The target is a thaumatin-like protein from a fungus of the order Agaricales. Its binding site takes in two exposed strand edges, the loops beside them and a short helix near the amino terminus.

Target sequence: MVDWNALLLAGIPPATLAEWTLQGAGNLDNYDVSLVDGSNIPMAITNNVNCPVADCPVDLNANCPAELAVPGGCNSACSANLDGNPQDSPNCCSGSHNTPDTCPSDGVQFYNFFKNACPNAYAYAFDDPTALRTCDSGLNADYTLTFCP

Starting design, a 72-residue minibinder: EIEVVRIEIEEDEDGTYRILIIDDEGNALFVEIKEGRLRIRMEFRPSRSPPEINIKRLMKFVREEIEELRRR

Structure prediction before any mutation:
């Protein structure tokens, strides 16, 4: 029996996310694939106007570090709560670590595992320069999200 | 392209929509719309052909379903 309320409220890590803001500031679409809450399924965001691809097309479960592995998924260091303090965590970029200057990627456990496997995806909260994709909204892109590409 | 079999929509007090879509292959798609941002995840690994989702069609479908609910 599926508990719809639990399913709708879950959002329980690990889960790979696809994210968009369409027609945002400056008449730009922004989109990404994010591993900040871990990974469960490979995915790719493609388009028909030659804007960049956002993806994590590899199955991270296969080589997931033992500390992060769960059935059907691979937690991030944040979603696995490795440092034990999610309100003030360099892994989650929370609390006193809530800016790019206070949360560098070299302070995020297992950052390189996720980033080397999926260089086009967020491997931590401030990974915008390598992960966030931008497309001129005037191009009227037609986006396709593909799972297991 | 997915074929929707079931959709459930919940609106929170802050205007966030949480949407569950079940397709004819048993894929369970979570969609969240909050403050103009769209977030999508798949709950379970697909058991058959990899699903592809056209974002314009998805948003049109979701918008129409929300309007239908509001007419009641």
């Amino acid at each position: 029996m599926v508990d719809w309320n639990a399913l709708l409220l879950a959002g329980i890590p690990p889960a790979t996310l696809a994210e968009w803001t369409l027609q945002g500031a400056g008449n730009l679409d922004n989109y990404d694939v994010s591993l900040v809450d871990g990974s469960n399924i490979p995915m790719a965001i493609t388009n028909n106007v030659n804007c960049p691809v956002a993806d994590c097309p590899v199955d991270l479960n296969a080589n997931c570090p033992a500390e992060l592995a769960v059935p059907g998924g691979c937690n991030s260091a944040c979603s696995a709560n490795l440092d034990g303090n999610p309100q003030d965590s360099p892994n989650c970029c929370s609390g006193s670590h809530n800016t790019p200057d206070t949360c560098p990627s070299d302070g995020v456990q297992f950052y390189n595992f996720f980033k080397n496997a999926c260089p086009n995806a967020y491997a931590y909260a401030f990974d915008d320069p390598t992960a966030l994709r931008t497309c001129d909204s005037g191009l009227n892109a037609d986006y396709t999200l593909t799972f297991c590409p | 392209e997915i074929e929707v079999v079931r959709i459930e929509i919940e609106e929170d007090e802050d205007g966030t929509y949480r949407i569950l879509i079940i397709d004819d292959e048993g894929n369970a798609l979570f969609v969240e719309i909050k403050e103009g941002r769209l977030r999508i995840r798949m709950e379970f690994r697909p058991s058959r052909s990899p699903p592809e989702i056209n974002i314009k069609r998805l948003m049109k479908f979701v918008r129409e379903e929300i309007e239908e609910l509001r007419r009641r």

All structures and outcomes here were computed from models of the interface, and none was measured. Mutations always refer to the binder, and the residues they contact belong to the target.

In the starting model, the binder's fourth strand paired with target Ala18 and Trp20, while its fifth strand and the start of its helix ran along target Tyr143, Leu145 and Phe147. Its first strands faced the target's amino-terminal helix.

The first round tried R18V/P46I. Arg18 had only grazed target Leu8, whereas Pro46, in a loop, rested against target Ile41 and Cys148. The result was a far poorer predicted binder and was dropped. Val18 packed against Trp4 and Leu8, but Ile46 found no stable partner, and binder Met42 lost target Ile41. The proline may have both filled that spot and shaped the loop, though neither mutation was tested alone.

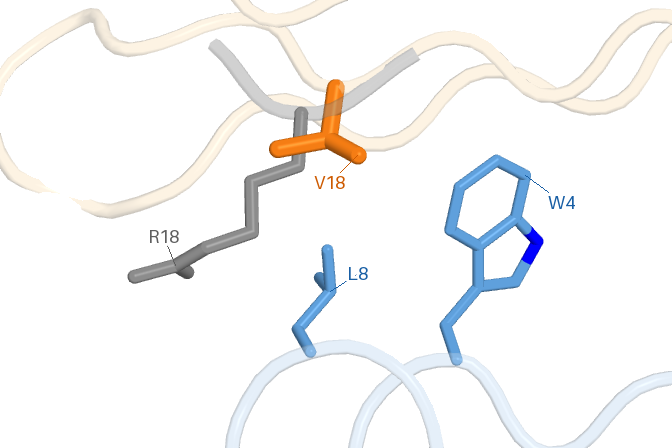
R18V with target Trp4 and Leu8; in the close-ups, the old side chain is gray, the new one orange and the target's residues blue. Only one of the repeated predictions is pictured each time, with dashes for its possible hydrogen bonds; some don't hold up in repeat predictions, and the text doesn't count them.

Next came E10R/E43L, again on the starting design. Glu10 had brushed target Leu8, and Glu43 lay against target Leu7. The pair was predicted to be beneficial and became the best design so far. Arg10 packed on Trp4, while Leu43 only skimmed target Asn40. Arginine sits well against aromatic rings, and removing two carboxylates from beside a hydrophobic helix may also have helped, but the credit could not be divided.

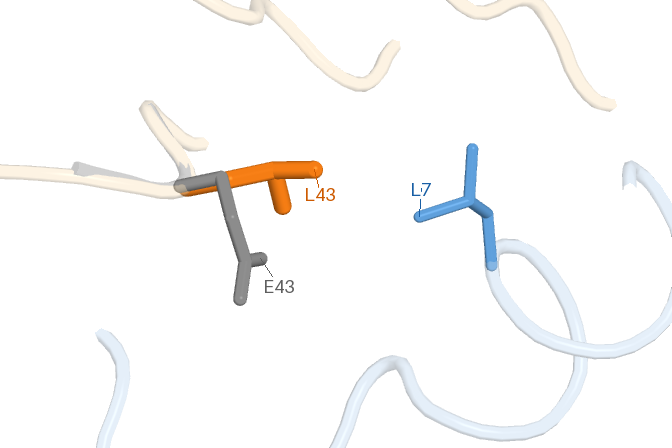
E43L with target Leu7.

E52R/K56R changed a glutamate lying across target Thr144 and Thr146 and a lysine hydrogen-bonded to target Asn140. The model judged this neutral, and it was not kept. Arg52 covered the same threonines despite the reversed charge. Arg56 bonded to the backbone of Asn140 and Ala141 and formed a salt bridge with Asp142, polar contacts that perhaps gained little over those with water.

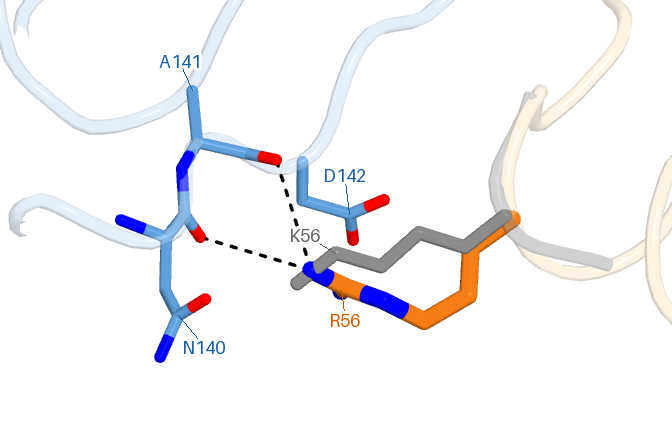
K56R with target Asn140, Ala141 and Asp142.

In I9L/R10M, Ile9 had no regular partner and Arg10 lay on target Trp4. Predicted binding stayed about level, so both were left behind. Leu9 just reached Trp4, and Met10 took over the packing against it. Position 10 therefore seemed not to need a positive charge, since a long neutral side chain served comparably.

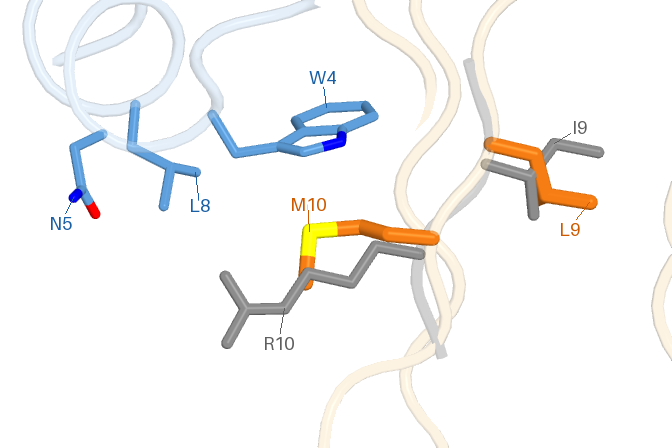
R10M and I9L with target Trp4, Asn5 and Leu8.

The following round combined R41L/I53W. Arg41 had hydrogen-bonded to the backbone of target Ile12 and leaned on Ala15 and Leu17; Ile53 paired with target Leu145 and packed on Phe147. The variant was neither a better nor a poorer predicted binder and was set aside. Leu41 traded the hydrogen bond for nonpolar contact with Ile12 and kept Leu17. Trp53 reproduced the isoleucine's contacts, its larger ring finding no additional partner.

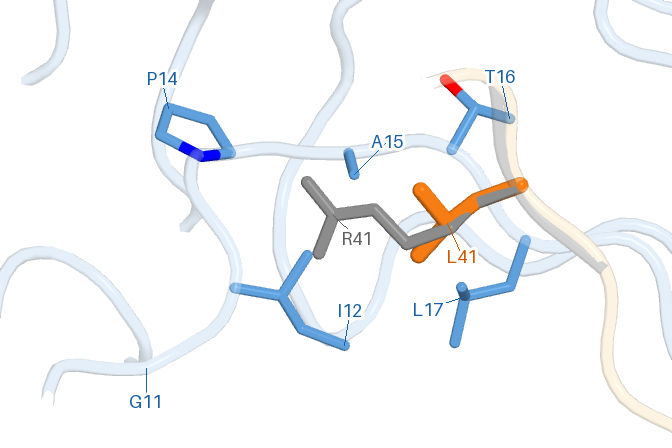
R41L with the target stretch from Gly11 to Leu17, including Ile12.

L43M/P50T altered two loop residues, a leucine at the fringe of target Asn40 and a proline against target Phe147 and Cys148. The change was predicted to be neutral and went no further. Met43 reached Leu9 and Ala10, while Thr50 made only glancing contact along the target's carboxyl terminus. A gain in one place may have offset a loss in the other.

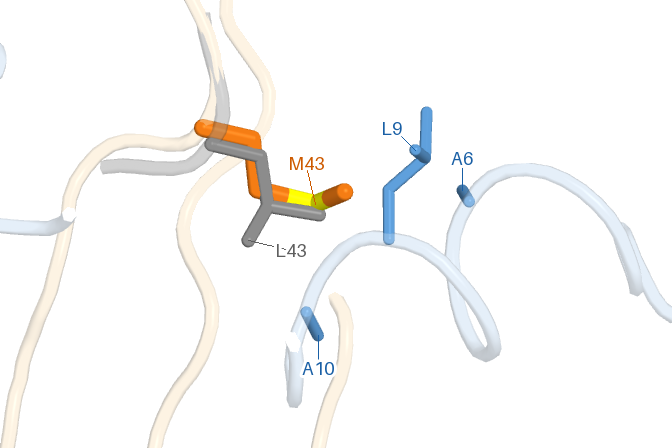
L43M with target Ala6, Leu9 and Ala10.

I9Q/P51Q replaced Ile9, which lay clear of the target, and Pro51, which packed on target Phe147 and shared a backbone hydrogen bond with it. This design was predicted to bind more weakly and was discarded. Gln51 retained both interactions and Gln9 touched nothing consistently, so the contacts did not explain the decline. One possibility is that a polar residue at position 9 unsettled the binder's own fold.

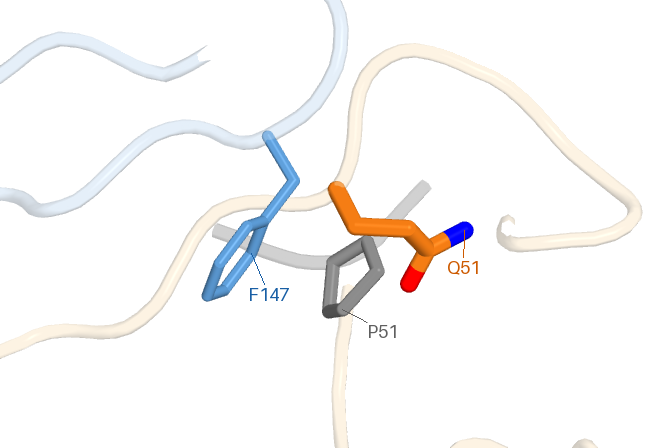
P51Q with target Phe147.

Then came L20M/I55P. Leu20 had packed on target Leu7, and Ile55, at the start of the helix, lay against target Trp20 and Tyr143, with a backbone hydrogen bond to the latter. Predicted binding changed little, and the pair was not adopted. Met20 lost Leu7. Pro55 kept both aromatic contacts but, having no amide hydrogen, gave up the bond, and binder Pro51 also came away from Phe147. New packing on target Leu17, Leu22 and Leu145 may have compensated.

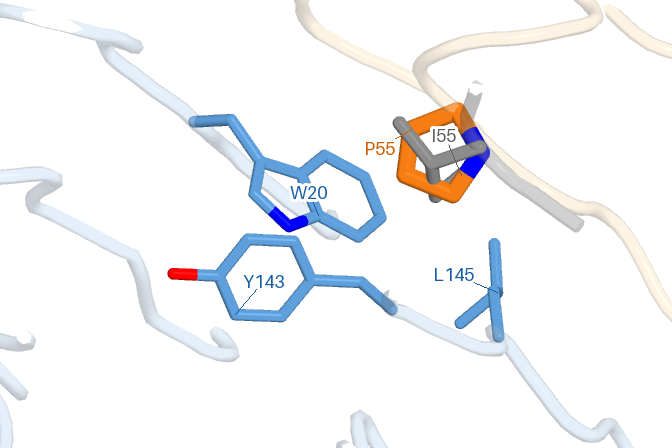
I55P with target Trp20, Tyr143 and Leu145.

With F30E/E52D, the outgoing residues were a phenylalanine without persistent target contact and the glutamate over target Thr144 and Thr146. By the model, binding was about as likely as before, and the best design so far stood. Glu30 grazed Leu8, while Asp52 kept both threonines and hydrogen-bonded to Thr146. As with arginine earlier, this polar patch appeared indifferent to side-chain length and charge.

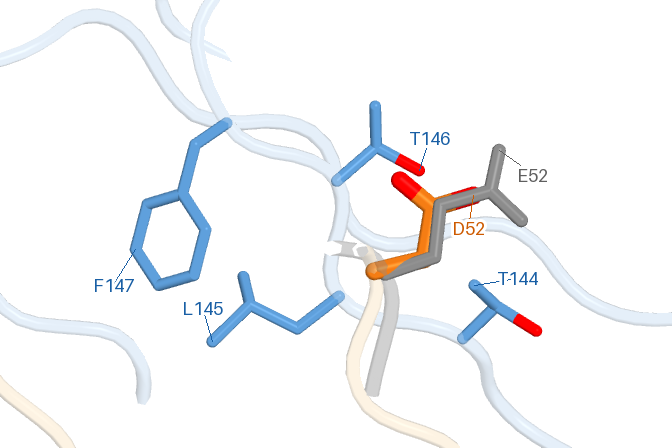
E52D with target Thr144, Leu145, Thr146 and Phe147.

R18Q/R37F removed two peripheral arginines, Arg18 near target Trp4 and Leu8, and Arg37 near target Glu19, Trp20 and Thr21. The predicted effect was negligible, and neither mutation was retained. Gln18 made no lasting contact, and Phe37 merely brushed Trp20 and Thr21. An aromatic ring apparently found nothing to bury itself against there.

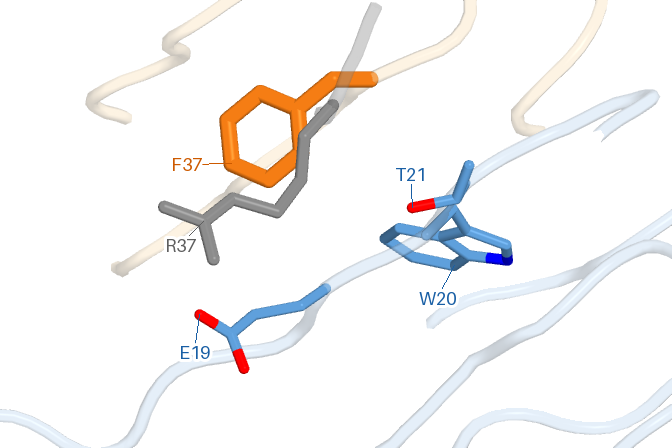
R37F with target Glu19, Trp20 and Thr21.

R6M/P51K changed Arg6, which by then scarcely reached target Val2, and Pro51, the partner of target Phe147. It gave a better predicted binder and took over as the best design so far. Met6 packed on Val2, Lys51 kept the backbone bond and the packing with Phe147, and binder Ser49 settled against Cys148. Methionine plausibly suited the nonpolar valine better than arginine had. Lysine and glutamine had both preserved the contacts at position 51, with opposite outcomes and different companion mutations, so that position's contribution remained uncertain.

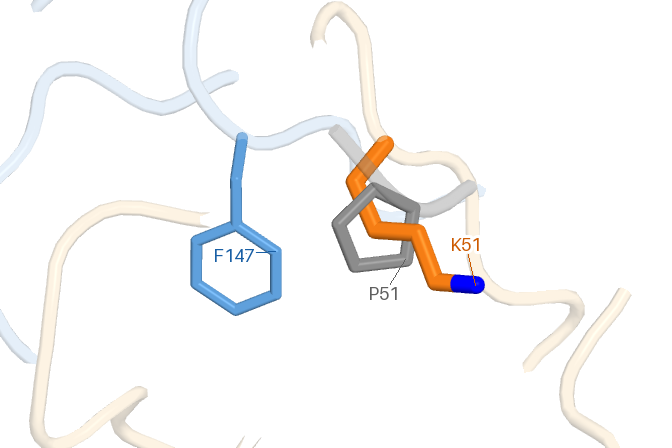
P51K with target Phe147.

On this new background, R18P/N54P replaced an arginine just touching target Leu7 and an asparagine hydrogen-bonded to target Asp142. The combination was predicted to be deleterious and was abandoned. Pro18 packed on Trp4, but Pro54 lost the hydrogen bond and only skimmed Tyr143, and binder Arg41 let go of Ala10. Both prolines fell in strands, where the ring restricts the backbone and removes a hydrogen-bond donor, so either could have distorted the binder.

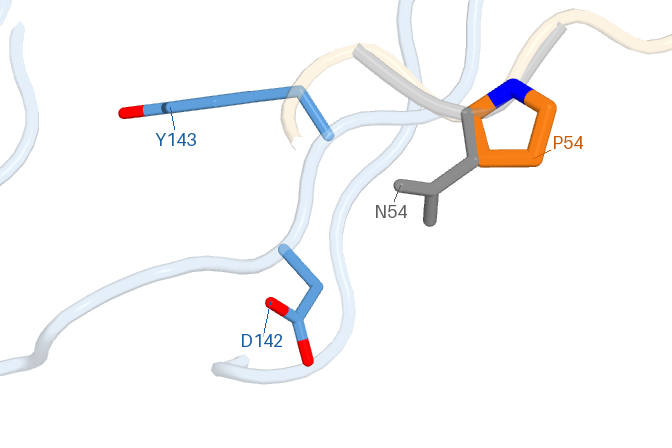
N54P with target Asp142 and Tyr143.

Before E8S/R41M, Glu8 lay on target Leu7, while Arg41 bonded to the backbone of target Ala10 and Ile12 and packed on Ala10, Ala15 and Leu17. The mutant was an equivalent predicted binder and was not taken forward. Ser8 lost contact, and Met41 lay against Ile12, Ala15 and Leu17. As with leucine, nonpolar packing seemed able to stand in for the arginine's hydrogen bonds.

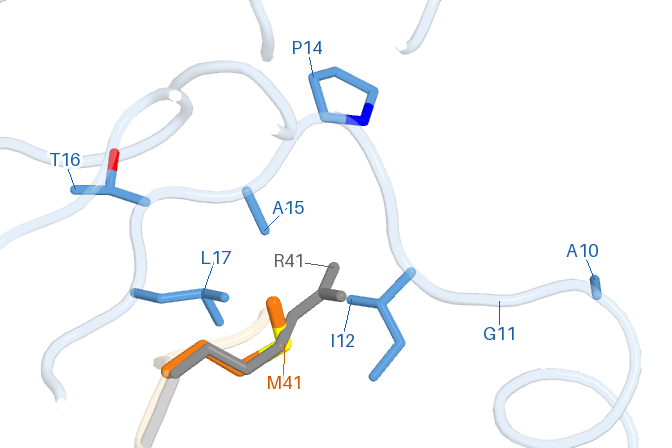
R41M with the target segment from Ala10 to Leu17, including Ile12 and Ala15.

G36N/R41M paired the same substitution of Arg41 with one at a loop glycine that hovered by target Trp20, Thr21 and Leu22. Predicted binding again held steady, leaving the best design so far in place. Asn36 bonded to the Leu22 backbone through both its main chain and its side chain, and Met41 packed as before. Binder Arg37, however, lost a salt bridge to Glu19, which may have cancelled any benefit.

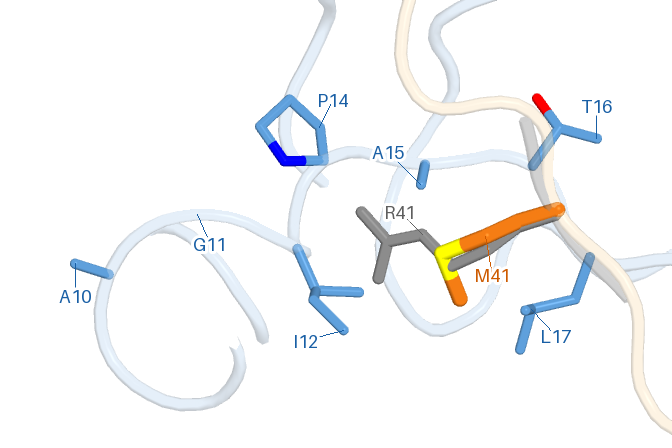
R41M with target Ala10, Gly11, Ile12, Pro14, Ala15, Thr16 and Leu17.

The next pair was M42F/K56R. Met42 had packed on target Ile41 and Phe147, with its backbone bonded to Asn40; Lys56 bonded to the backbone of target Asn140 and leaned on Asp142. By the model this variant was less likely to bind, and it was dropped. Phe42 kept Asn40 and Phe147 but lost Ile41, while Arg56 repeated its earlier contacts, salt bridge included. Since K56R had been tolerated in another combination, suspicion fell on the rigid ring, which may have fitted less well than flexible methionine.

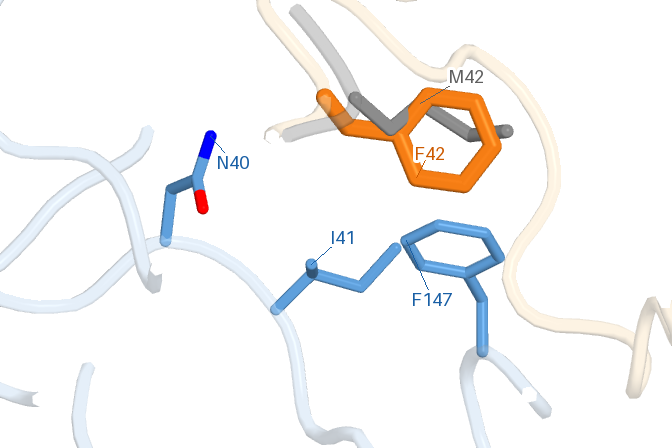
M42F with target Asn40, Ile41 and Phe147.

V5K/S49T involved a valine away from the interface and a loop serine against target Cys148. The prediction was essentially unchanged, and the pair was not carried on. Lys5 stayed clear of the target, and Thr49 sat on Cys148 as the serine had, its extra methyl group reaching no new residue.

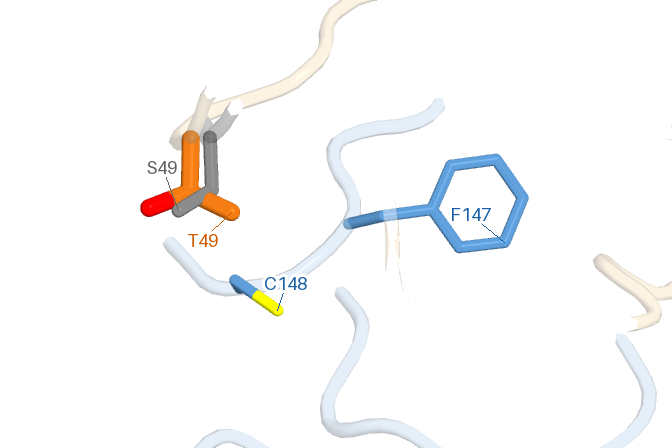
S49T with target Phe147 and Cys148.

E8S/G36N brought together two earlier mutations, at the glutamate on target Leu7 and the glycine near target Leu22. Together they were predicted to be neutral and were not kept. Asn36 again bonded to the Leu22 backbone, and again binder Arg37 lost Glu19. This time Ser8 touched Val2 and hydrogen-bonded to Trp4, suggesting that the target's amino terminus was only loosely placed in the models.

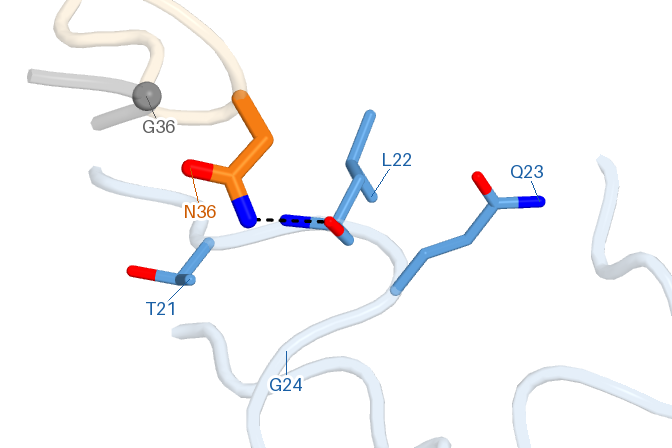
G36N with target Thr21, Leu22, Gln23 and Gly24.

In R37Y/L38I, Arg37 had formed salt bridges with target Glu19 and Asp32, and Leu38 had paired with and packed on target Trp20. The variant was predicted to bind about as tightly, so it did not displace the best design so far. Tyr37 replaced the salt bridges with a hydrogen bond to Glu19, and Ile38 preserved both Trp20 interactions while reaching Leu22. Both substitutions apparently did much the same job as the originals.

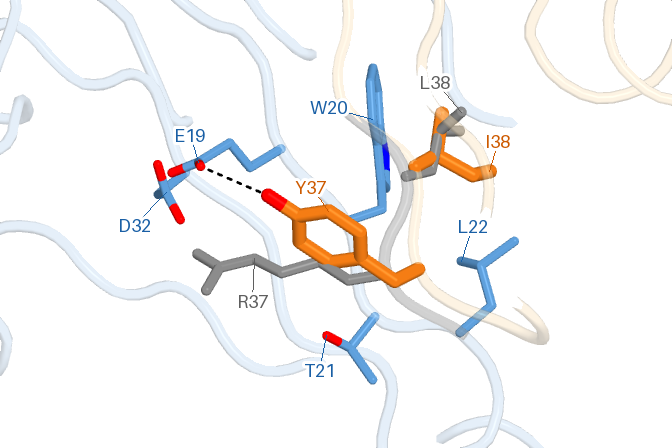
L38I and R37Y with target Glu19, Trp20, Thr21, Leu22 and Asp32.

The best design overall carried R6M/E10R/E43L/P51K. It was a better predicted binder than the starting design, and its interface was modelled with confidence.

Final design: EIEVVMIEIREDEDGTYRILIIDDEGNALFVEIKEGRLRIRMLFRPSRSPKEINIKRLMKFVREEIEELRRR

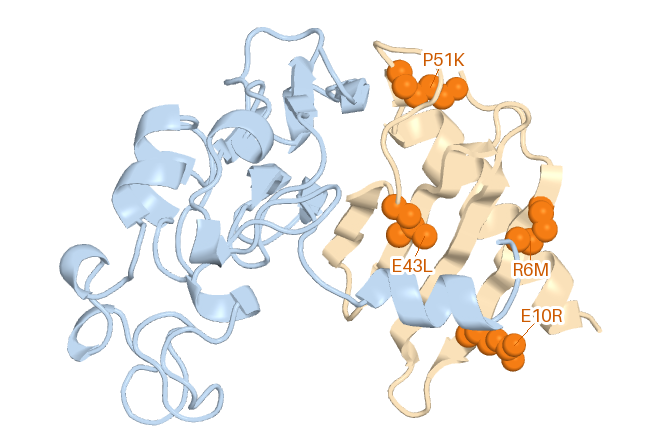
The final complex, with the target pale blue, the binder pale orange and the side chains that differ from the start shown as orange spheres.

For this target, the predictions favored backbone pairing along both strand edges, with binder positions 38 and 40 against target Trp20 and Ala18, and positions 51, 53 and 55 against target Phe147, Leu145 and Tyr143. Hydrophobic side chains at binder positions 29, 38, 40, 42, 53 and 55 covered the patch formed by Trp20, Tyr143, Leu145 and Phe147, and extra bulk at 42 or 53 brought no predicted advantage. Facing the target's amino terminus, the models favored methionine at 6, arginine or methionine at 10, and leucine or methionine at 43, with no acid at the latter two. The rim was more permissive: position 41 accepted arginine, leucine or methionine, 52 accepted either charge, and 37 did not need its salt bridges.

The predictions argued for keeping binder Pro46, Met42, Asn54 and a hydrophobic residue at 9, and for avoiding proline at strand positions 18 and 54, although each of these cautions rested on paired mutations. Extra hydrogen bonds or salt bridges at the rim were not enough to improve predicted binding.